# Designing a minibinder against RimM

The target is ribosome maturation factor RimM from Pseudomonadota.

Target sequence: MNKKIPIAKVISAFGIKGEVKLAVYSKEPQKIEKYQLFYASGDLLKLKFSNKNKTVIGSANGDPMMIAKIDGVDDRNKAEELRGIEIFTERDNFSKTKKNEFYYVDLVGLDVLNMNSQKIGKVINVYDYGAGGVIEVEFLLETLPKDYQRIENFPFKNAIFPEVNLAENFIMIDLLEGLLL

Starting binder: MPDGRPVSINDLSDREFILKFHEQLEIRINNPDFFDDIEELKRAIKLINKVEKKAKNSKWSKEFIRSLERLGKKAEKRLKKLEKEAEEEEEE

A model of the two together, with the target as the first chain:
């Protein structure tokens, strides 16, 4: 239903005063400081980025990394207890992305249309292991395309997906380009 | 569960994707801060196997194909370790 969505993960403690390193699930991580944030429990989480000029200090496996001070976390021992937890926000806080950028949560559930605008499946998952996205499609046709299984994975690239239309809840697939995974 | 991560649609060729996938998966599988979720690791292993099969049917060096095979074996060894640790925690 209207569940909170993960937007960051605590990587480690930083320093001795309770700061943490966060991996932020955004290409503009500074924006999340203005969001209403939550622990997995649903309790309110307040943070401020504490690195100078709030610039990205590195990357944790492709996600921008920031230093943050979380209210109530005052020493390194408390910060270490948070290692691995996720920080959540409501979907309504998400701004529109750049033109070729999409949130995972918005891609899952899209209708998959062929180049003739016929619905042939739906997006059931999105993965990214550092080489760009991989779109998992479940085909809903009685007869599957030749050489395809009911569930197939496709690199998220323009040649395979020439149109993504969130407003009309579809993604278009060019199956002639997509038989590569 | 879908999360708030963004993903960009790109113009990588199939060869560029396979090279980048191998490189990035090698980094992540060697890093204990990644793949702490058994189901995520299982999905990664399935994708590695699909990429390996595709590489065997294409213009890839035998050395690169062997590196993909080694990556897959390393990932499976890590999966077995995580599964064993999960069983031990349940017994406590």
């Amino acid at each position: 239903m209207n569940k909170k969505i993960p937007i960051a993960k605590v990587i480690s403690a930083f320093g001795i005063k309770g700061e943490v390193k966060l991996a932020v699930y955004s290409k503009e991580p500074q924006k999340i400081e203005k969001y209403q944030l939550f622990y997995a429990s649903g309790d309110l989480l307040k943070l401020k980025f504490s690195n100078k000029n709030k610039t990205v200090i590195g990357s944790a496996n492709g996600d921008p990394m920031m230093i943050a001070k979380i209210d109530g976390v005052d020493d390194r021992n408390k910060a270490e207890e948070l290692r691995g937890i996720e920080i959540f926000t409501e979907r309504d806080n998400f701004s529109k992305t750049k033109k070729n950028e999409f949130y995972y949560v918005d891609l899952v559930g899209l209708d998959v249309l062929n180049m003739n605008s016929q619905k042939i499946g739906k997006v059931i998952n999105v993965y990214d292991y550092g080489a760009g996205g991989v779109i998992e499609v479940e085909f809903l046709l009685e007869t599957l395309p030749k050489d395809y299984q009911r569930i197939e994975n496709f690199p998220f690239k323009n040649a395979i997906f020439p149109e993504v239309n969130l407003a009309e809840n579809f993604i278009m697939i060019d199956l002639l380009e997509g038989l590569l995974l | 569960m879908p999360d708030g991560r963004p993903v960009s649609i790109n113009d990588l060729s199939d060869r560029e994707f396979i090279l980048k996938f191998h490189e990035q998966l090698e980094i992540r599988i060697n890093n204990p801060d990644f793949f702490d979720d058994i189901e995520e690791l299982k999905r990664a292993i399935k994708l590695i196997n699909k990429v390996e099969k595709k590489a065997k049917n294409s213009k890839w060096s035998k050395e690169f194909i062997r590196s993909l095979e080694r990556l897959g074996k390393k990932a499976e060894k890590r999966l077995k370790k995580l599964e064993k640790e999960a069983e031990e925690e349940e017994e406590e």

Nothing here is measured: every structure and every effect on binding is a computed prediction.

## The N-terminal strand and its surroundings

Trial 1, p.Arg5Ala/p.Leu25Val/p.Asp33Ser: predicted binding deteriorates versus the starting binder, our reference. The variant cannot be placed reliably. Alanine cannot reproduce binder Arg5's salt bridge to target Asp63, and valine shortens a side chain touching target Tyr129, so either may contribute.

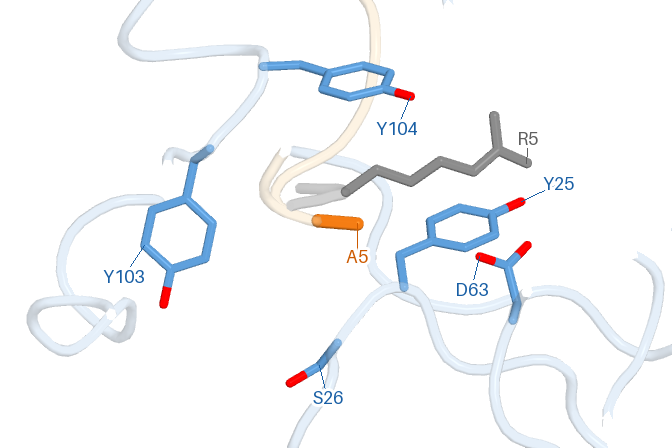
Binder p.Arg5Ala overlaid on the earlier pose, with the old side chain gray, the new orange, and target residues including Tyr25, Asp63 and Tyr104 blue. Dashes in these pictures mark polar contacts in a single prediction; a bond that most other predictions lack is treated as absent in the text.

In trial 2, the model suggests that p.Val7Phe/p.Asp14Val leaves affinity far lower. Again the pose is uncertain. Phenylalanine adds bulk where the binder's strand meets target Tyr104 and Phe156, while valine removes the charge paired with target Lys157.

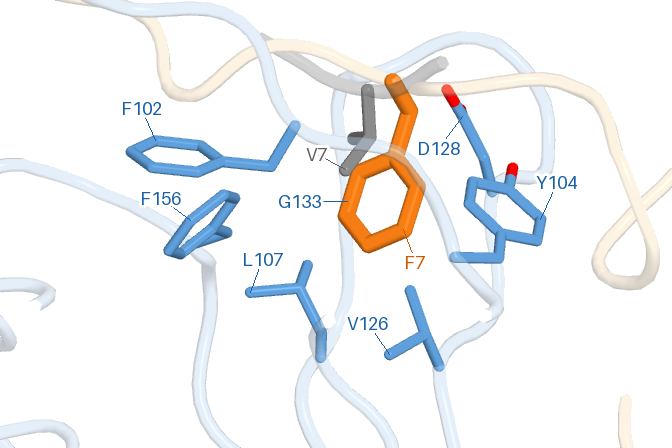
Binder p.Val7Phe overlaid on the earlier pose near target Phe102, Tyr104 and Phe156.

Trial 3, p.Ile9Tyr/p.Arg43Val, is a predicted improvement and becomes the reference. Binder loop residue Tyr9 keeps isoleucine's contacts and adds a hydrogen bond to the target's Phe161 backbone. In the binder's second helix, Val43 touches target Tyr129 and Asn153 as well as Tyr127. Either gain could matter.

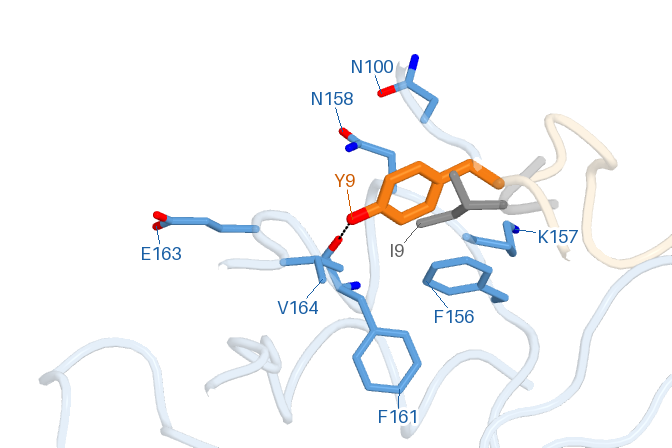
Binder p.Ile9Tyr near target Phe156, Asn158 and Phe161.

Trial 4 sets p.Arg5His/p.Phe17Met against the reference, and computed binding is far inferior. Histidine replaces the salt bridge to target Asp63 with a hydrogen bond, probably a weaker anchor. Methionine, in the binder's first helix, loses the ring's contact with target Ala131.

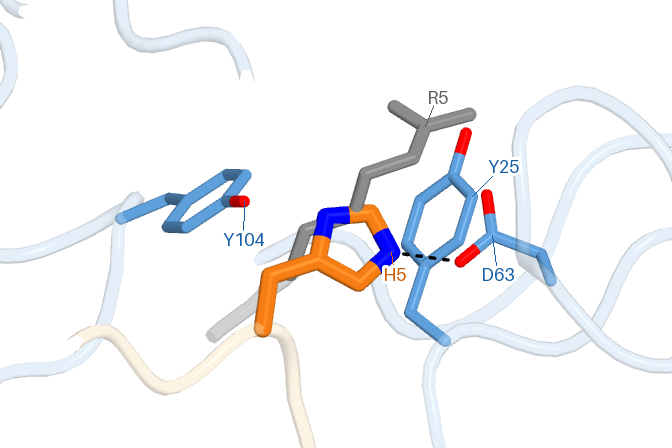
Binder p.Arg5His near target Tyr25, Asp63 and Tyr104.

## The loops and second helix

In trial 5, p.Asn10Met/p.Phe34Leu/p.Lys50Ile is predicted to disfavor binding strongly. Binder residue 10 loses its side-chain hydrogen bond to the target's Phe156 backbone, residue 34 leaves target Asn61, and residue 50 gives up its salt bridge to target Glu152. New nonpolar contacts apparently do not compensate.

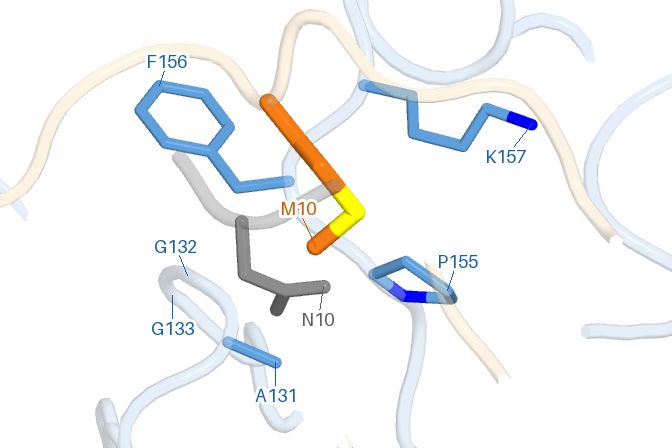
Binder p.Asn10Met near target Gly132, Pro155, Phe156 and Lys157.

Trial 6, p.Ala44Ile/p.Lys46Thr: modelled binding deteriorates. Binder Lys46 only grazes the target, but Ala44 lies against target Tyr129. With isoleucine there, backbone hydrogen bonds from binder residues 40 and 44 to that tyrosine disappear, suggesting that close approach needs a small side chain.

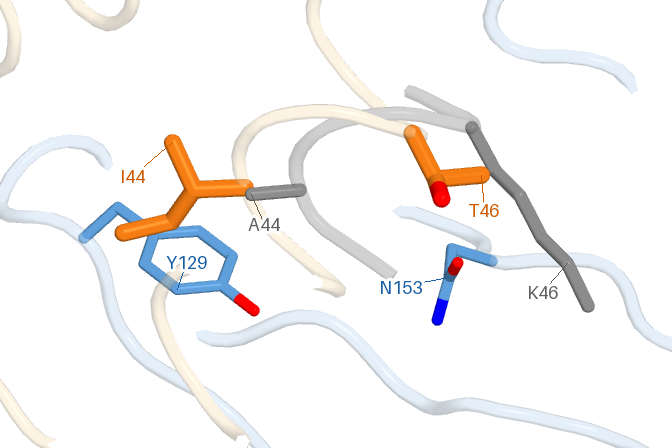
Binder p.Ala44Ile/p.Lys46Thr near target Tyr129 and Asn153.

## The N-terminal segment and first helix

In trial 7, the model suggests that p.Arg5Met/p.Val7Phe lowers affinity. Binder Phe7 reaches additional target residues, Tyr103 and Leu107 among them. However, Met5 abandons target Asp63 and Tyr104, and binder Pro2 leaves target Val105 and Val108. The segment seems displaced from its original seat.

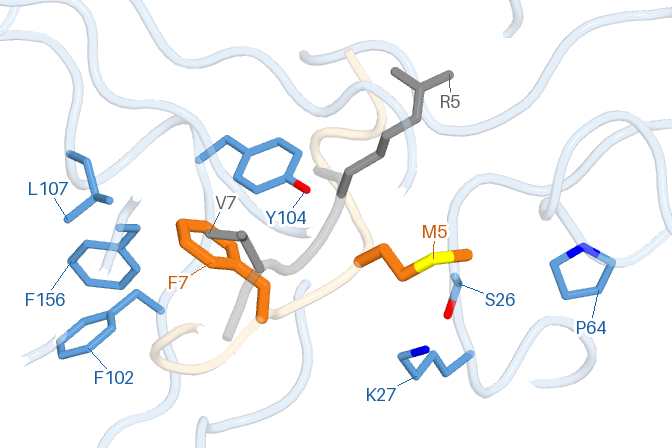
Binder p.Arg5Met/p.Val7Phe near target Lys27, Phe102, Tyr104 and Phe156.

Trial 8, p.Ser8Tyr/p.Tyr9Trp/p.Phe17Met, is a large predicted regression. Binder Tyr8 gains a hydrogen bond to target Glu101, and Trp9 keeps the one to target Phe161. But Met17 again loses target Ala131, and binder Gly4 loses its backbone bond to target Pro6. The recurring methionine is a suspect, though never tested alone.

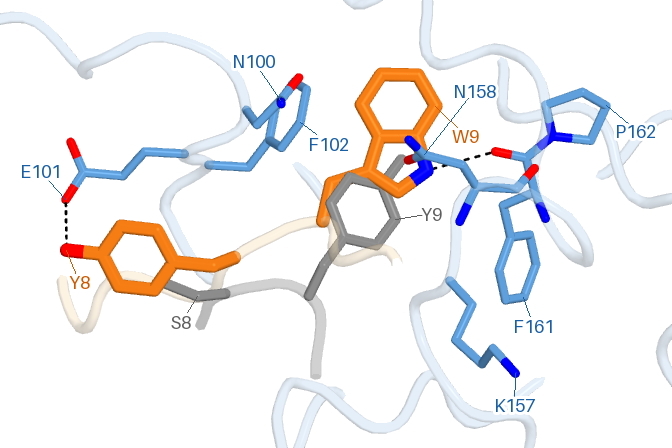
Binder p.Ser8Tyr/p.Tyr9Trp near target Glu101, Phe102 and Phe161.

Trial 9 compares p.Asp14Lys/p.Phe21Trp/p.Glu39Asp with the reference, and predicted binding is inferior. Reversing the charge at binder position 14 trades the salt bridge with target Lys157 for backbone hydrogen bonds at target Glu177 and Leu179, probably a poor exchange. Binder Trp21 only brushes target Tyr129, which phenylalanine rests against, and Asp39 loses an already marginal contact.

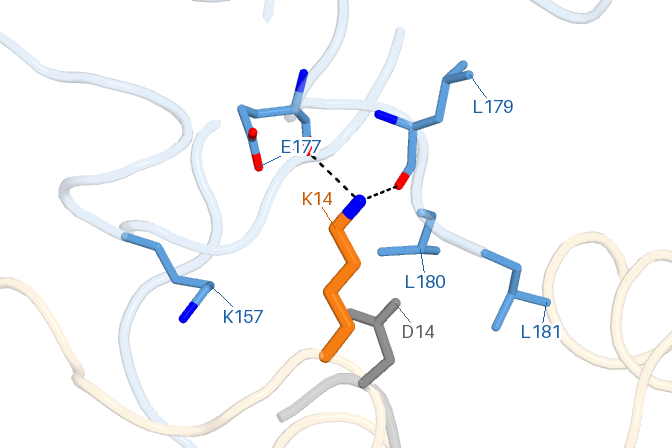
Binder p.Asp14Lys near target Lys157, Glu177 and Leu179.

In trial 10, p.Asp3Thr/p.Gly4Ala in the binder's N-terminal loop favors modelled binding and is carried forward. Threonine preserves aspartate's contacts. Alanine keeps the backbone bond to target Pro6 and adds contact with target Ile7 and Phe94. Its methyl group plausibly fills a hydrophobic niche, although the mutations are not separated.

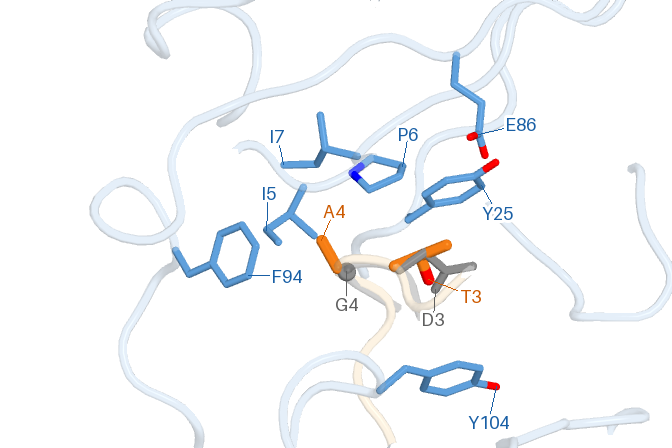
Binder p.Asp3Thr/p.Gly4Ala near target Pro6, Ile7, Tyr25 and Phe94.

Trial 11, p.Pro6Arg/p.Tyr9Gln/p.Phe17Trp: predicted binding improves, giving a new reference. Binder Arg6 forms a salt bridge with target Glu101. Gln9 makes fewer packing contacts than tyrosine, but keeps the hydrogen bond to target Phe161 and adds one to target Asn158. Trp17 retains ring contact with target Ala131 and, through its indole nitrogen, can also bond to that backbone. The benefit may come from any of these polar interactions.

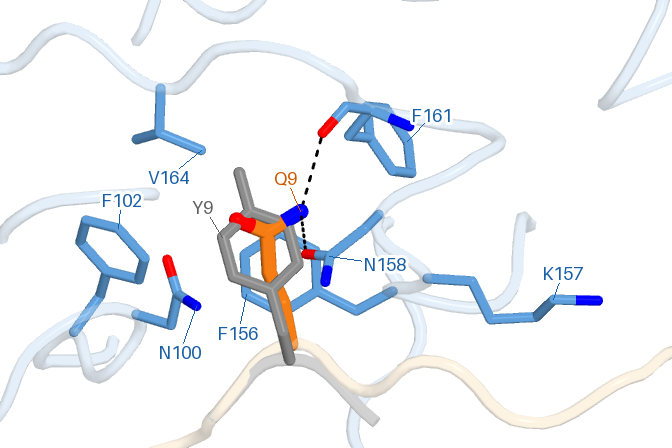
Binder p.Tyr9Gln near target Phe156, Asn158 and Phe161.

## The surface around target Tyr129 and the flanking loops

In trial 12, the model suggests that p.Gln24Leu/p.Phe35Met leaves affinity about where it was, so the reference stays. Binder Leu24 still meets target Gly130, and Met35 still meets target Tyr129. Both sites seem to accept other side chains.

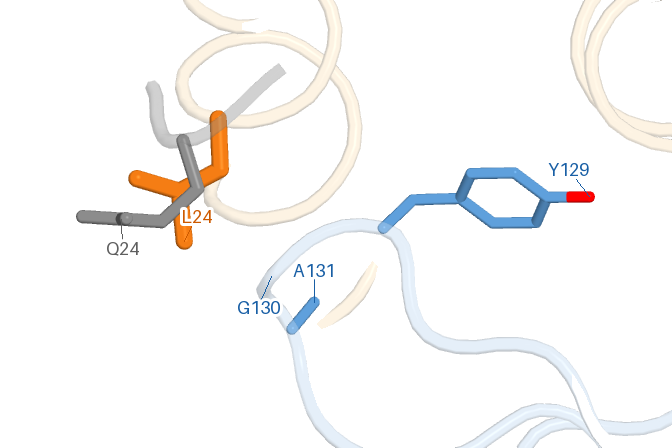
Binder p.Gln24Leu near target Tyr129, Gly130 and Ala131.

Trial 13, p.Phe35Tyr/p.Glu40Lys, brings essentially no predicted change and is not kept. Binder Tyr35 leaves target Tyr129. Lys40 preserves glutamate's contacts and adds hydrogen bonds to the target backbone at Asn61 and Asp128. Gains and losses may cancel, or neither may matter much.

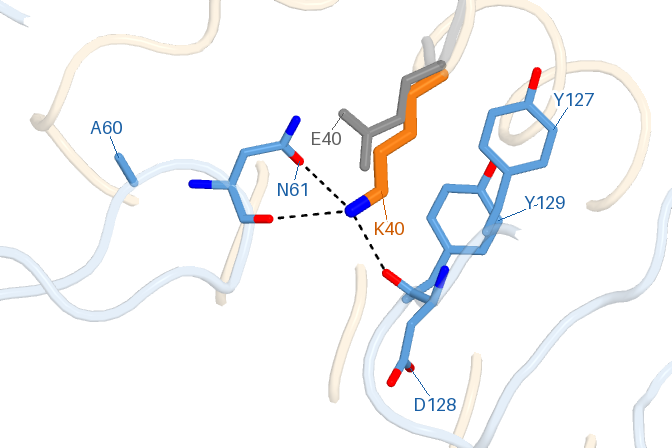
Binder p.Glu40Lys near target Asn61, Tyr127, Asp128 and Tyr129.

Trial 14 sets p.Arg5Leu/p.Phe21Tyr/p.Phe34Leu against the reference, and computed binding is inferior. Binder Tyr21 adds contact with target Ala131, but Leu34 leaves target Ser59 and Ala60. Leu5 keeps target Tyr104 while losing Tyr25 and Asp63, again pointing to the value of arginine's charge and reach.

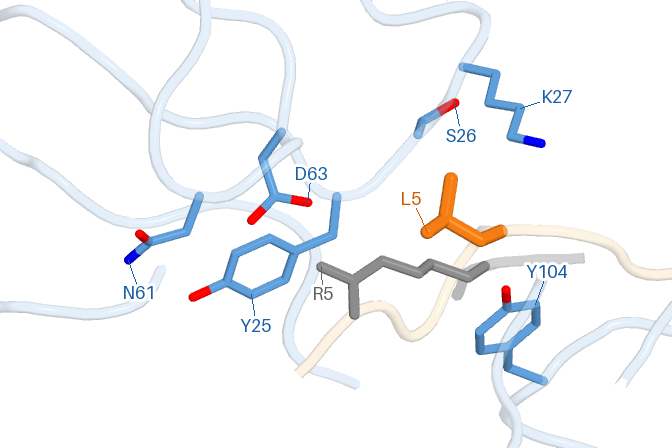
Binder p.Arg5Leu near target Tyr25, Asp63 and Tyr104.

In trial 15, p.Asn10Asp/p.Asp11Glu/p.Glu39Tyr has a roughly neutral influence on predicted binding and is not adopted. Binder Asp10 keeps its backbone pairing but loses the hydrogen bond to target Ala131, and Glu11 loses the one to target Asn158. Binder Tyr39 may compensate by lying against target Tyr127 and bonding to target Glu136.

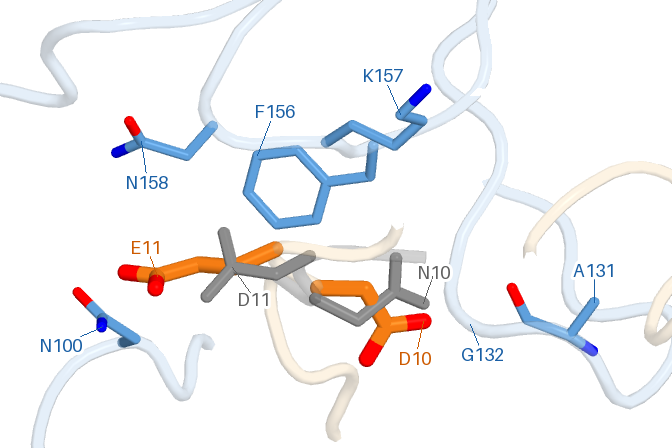
Binder p.Asn10Asp/p.Asp11Glu near target Ala131, Phe156 and Asn158.

Trial 16, p.Pro2Leu/p.Arg28Leu: predicted binding deteriorates. Binder Leu2 keeps proline's contacts with target Val105 and Val108. Leu28 still touches target Tyr129, but loses target Asn61 and the hydrogen bond to the target's Asp128 backbone, making it the likelier cause.

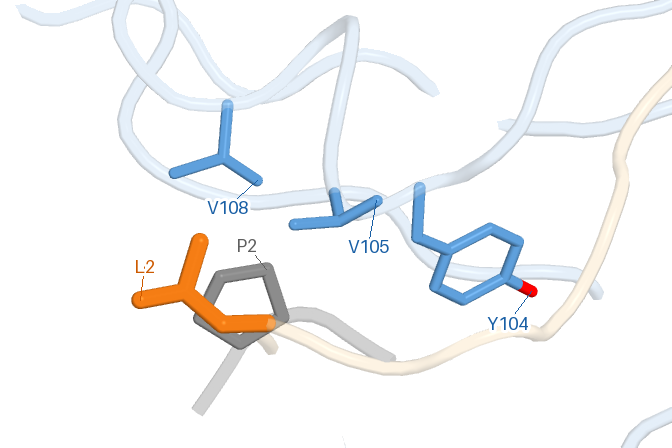
Binder p.Pro2Leu near target Tyr104, Val105 and Val108.

## What RimM wants from a binder

The best design comes from trial 11 and carries p.Asp3Thr/p.Gly4Ala/p.Pro6Arg/p.Ile9Gln/p.Phe17Trp/p.Arg43Val. Its interface is modelled confidently, and its predicted binding far exceeds that of the starting binder.

Final binder: MPTARRVSQNDLSDREWILKFHEQLEIRINNPDFFDDIEELKVAIKLINKVEKKAKNSKWSKEFIRSLERLGKKAEKRLKKLEKEAEEEEEE

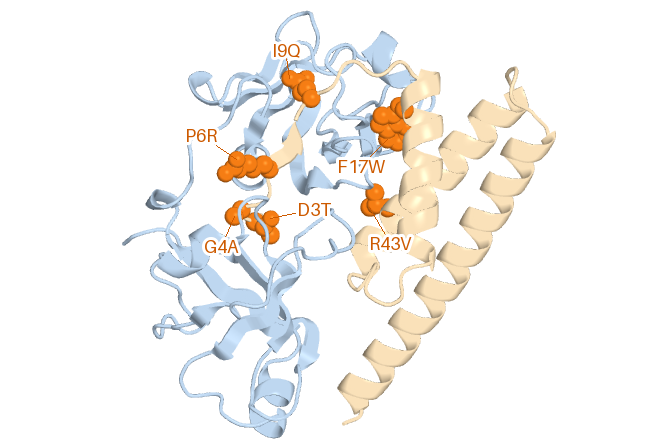
The final complex, with the target pale blue, the binder pale orange, and side chains that differ from the start as orange spheres.

Because mutations always come in groups, each preference is an inference. The predictions favor an extended N-terminal segment whose backbone pairs with target Asn100, Phe102, Tyr104 and Val105. Along it, they favor binder Ala4 against target Ile7 and Phe94, arginines at 5 and 6 facing target Asp63 and Glu101, a compact Val7, and Gln9 bonding to target Asn158 and Phe161.

In the binder's helices, they favor an aromatic residue at 17, with tryptophan bonding to target Ala131, and Asp14 and Lys50 opposite target Lys157 and Glu152. Around target Tyr129, they favor binder Phe21, Leu25, Val43, a small Ala44 and a hydrogen-bonding Arg28. Binder positions 24, 35 and 40 appear tolerant.

The predictions argue against removing the salt bridges, adding bulk at binder positions 7 or 44, and placing methionine at 17 or leucine at 34.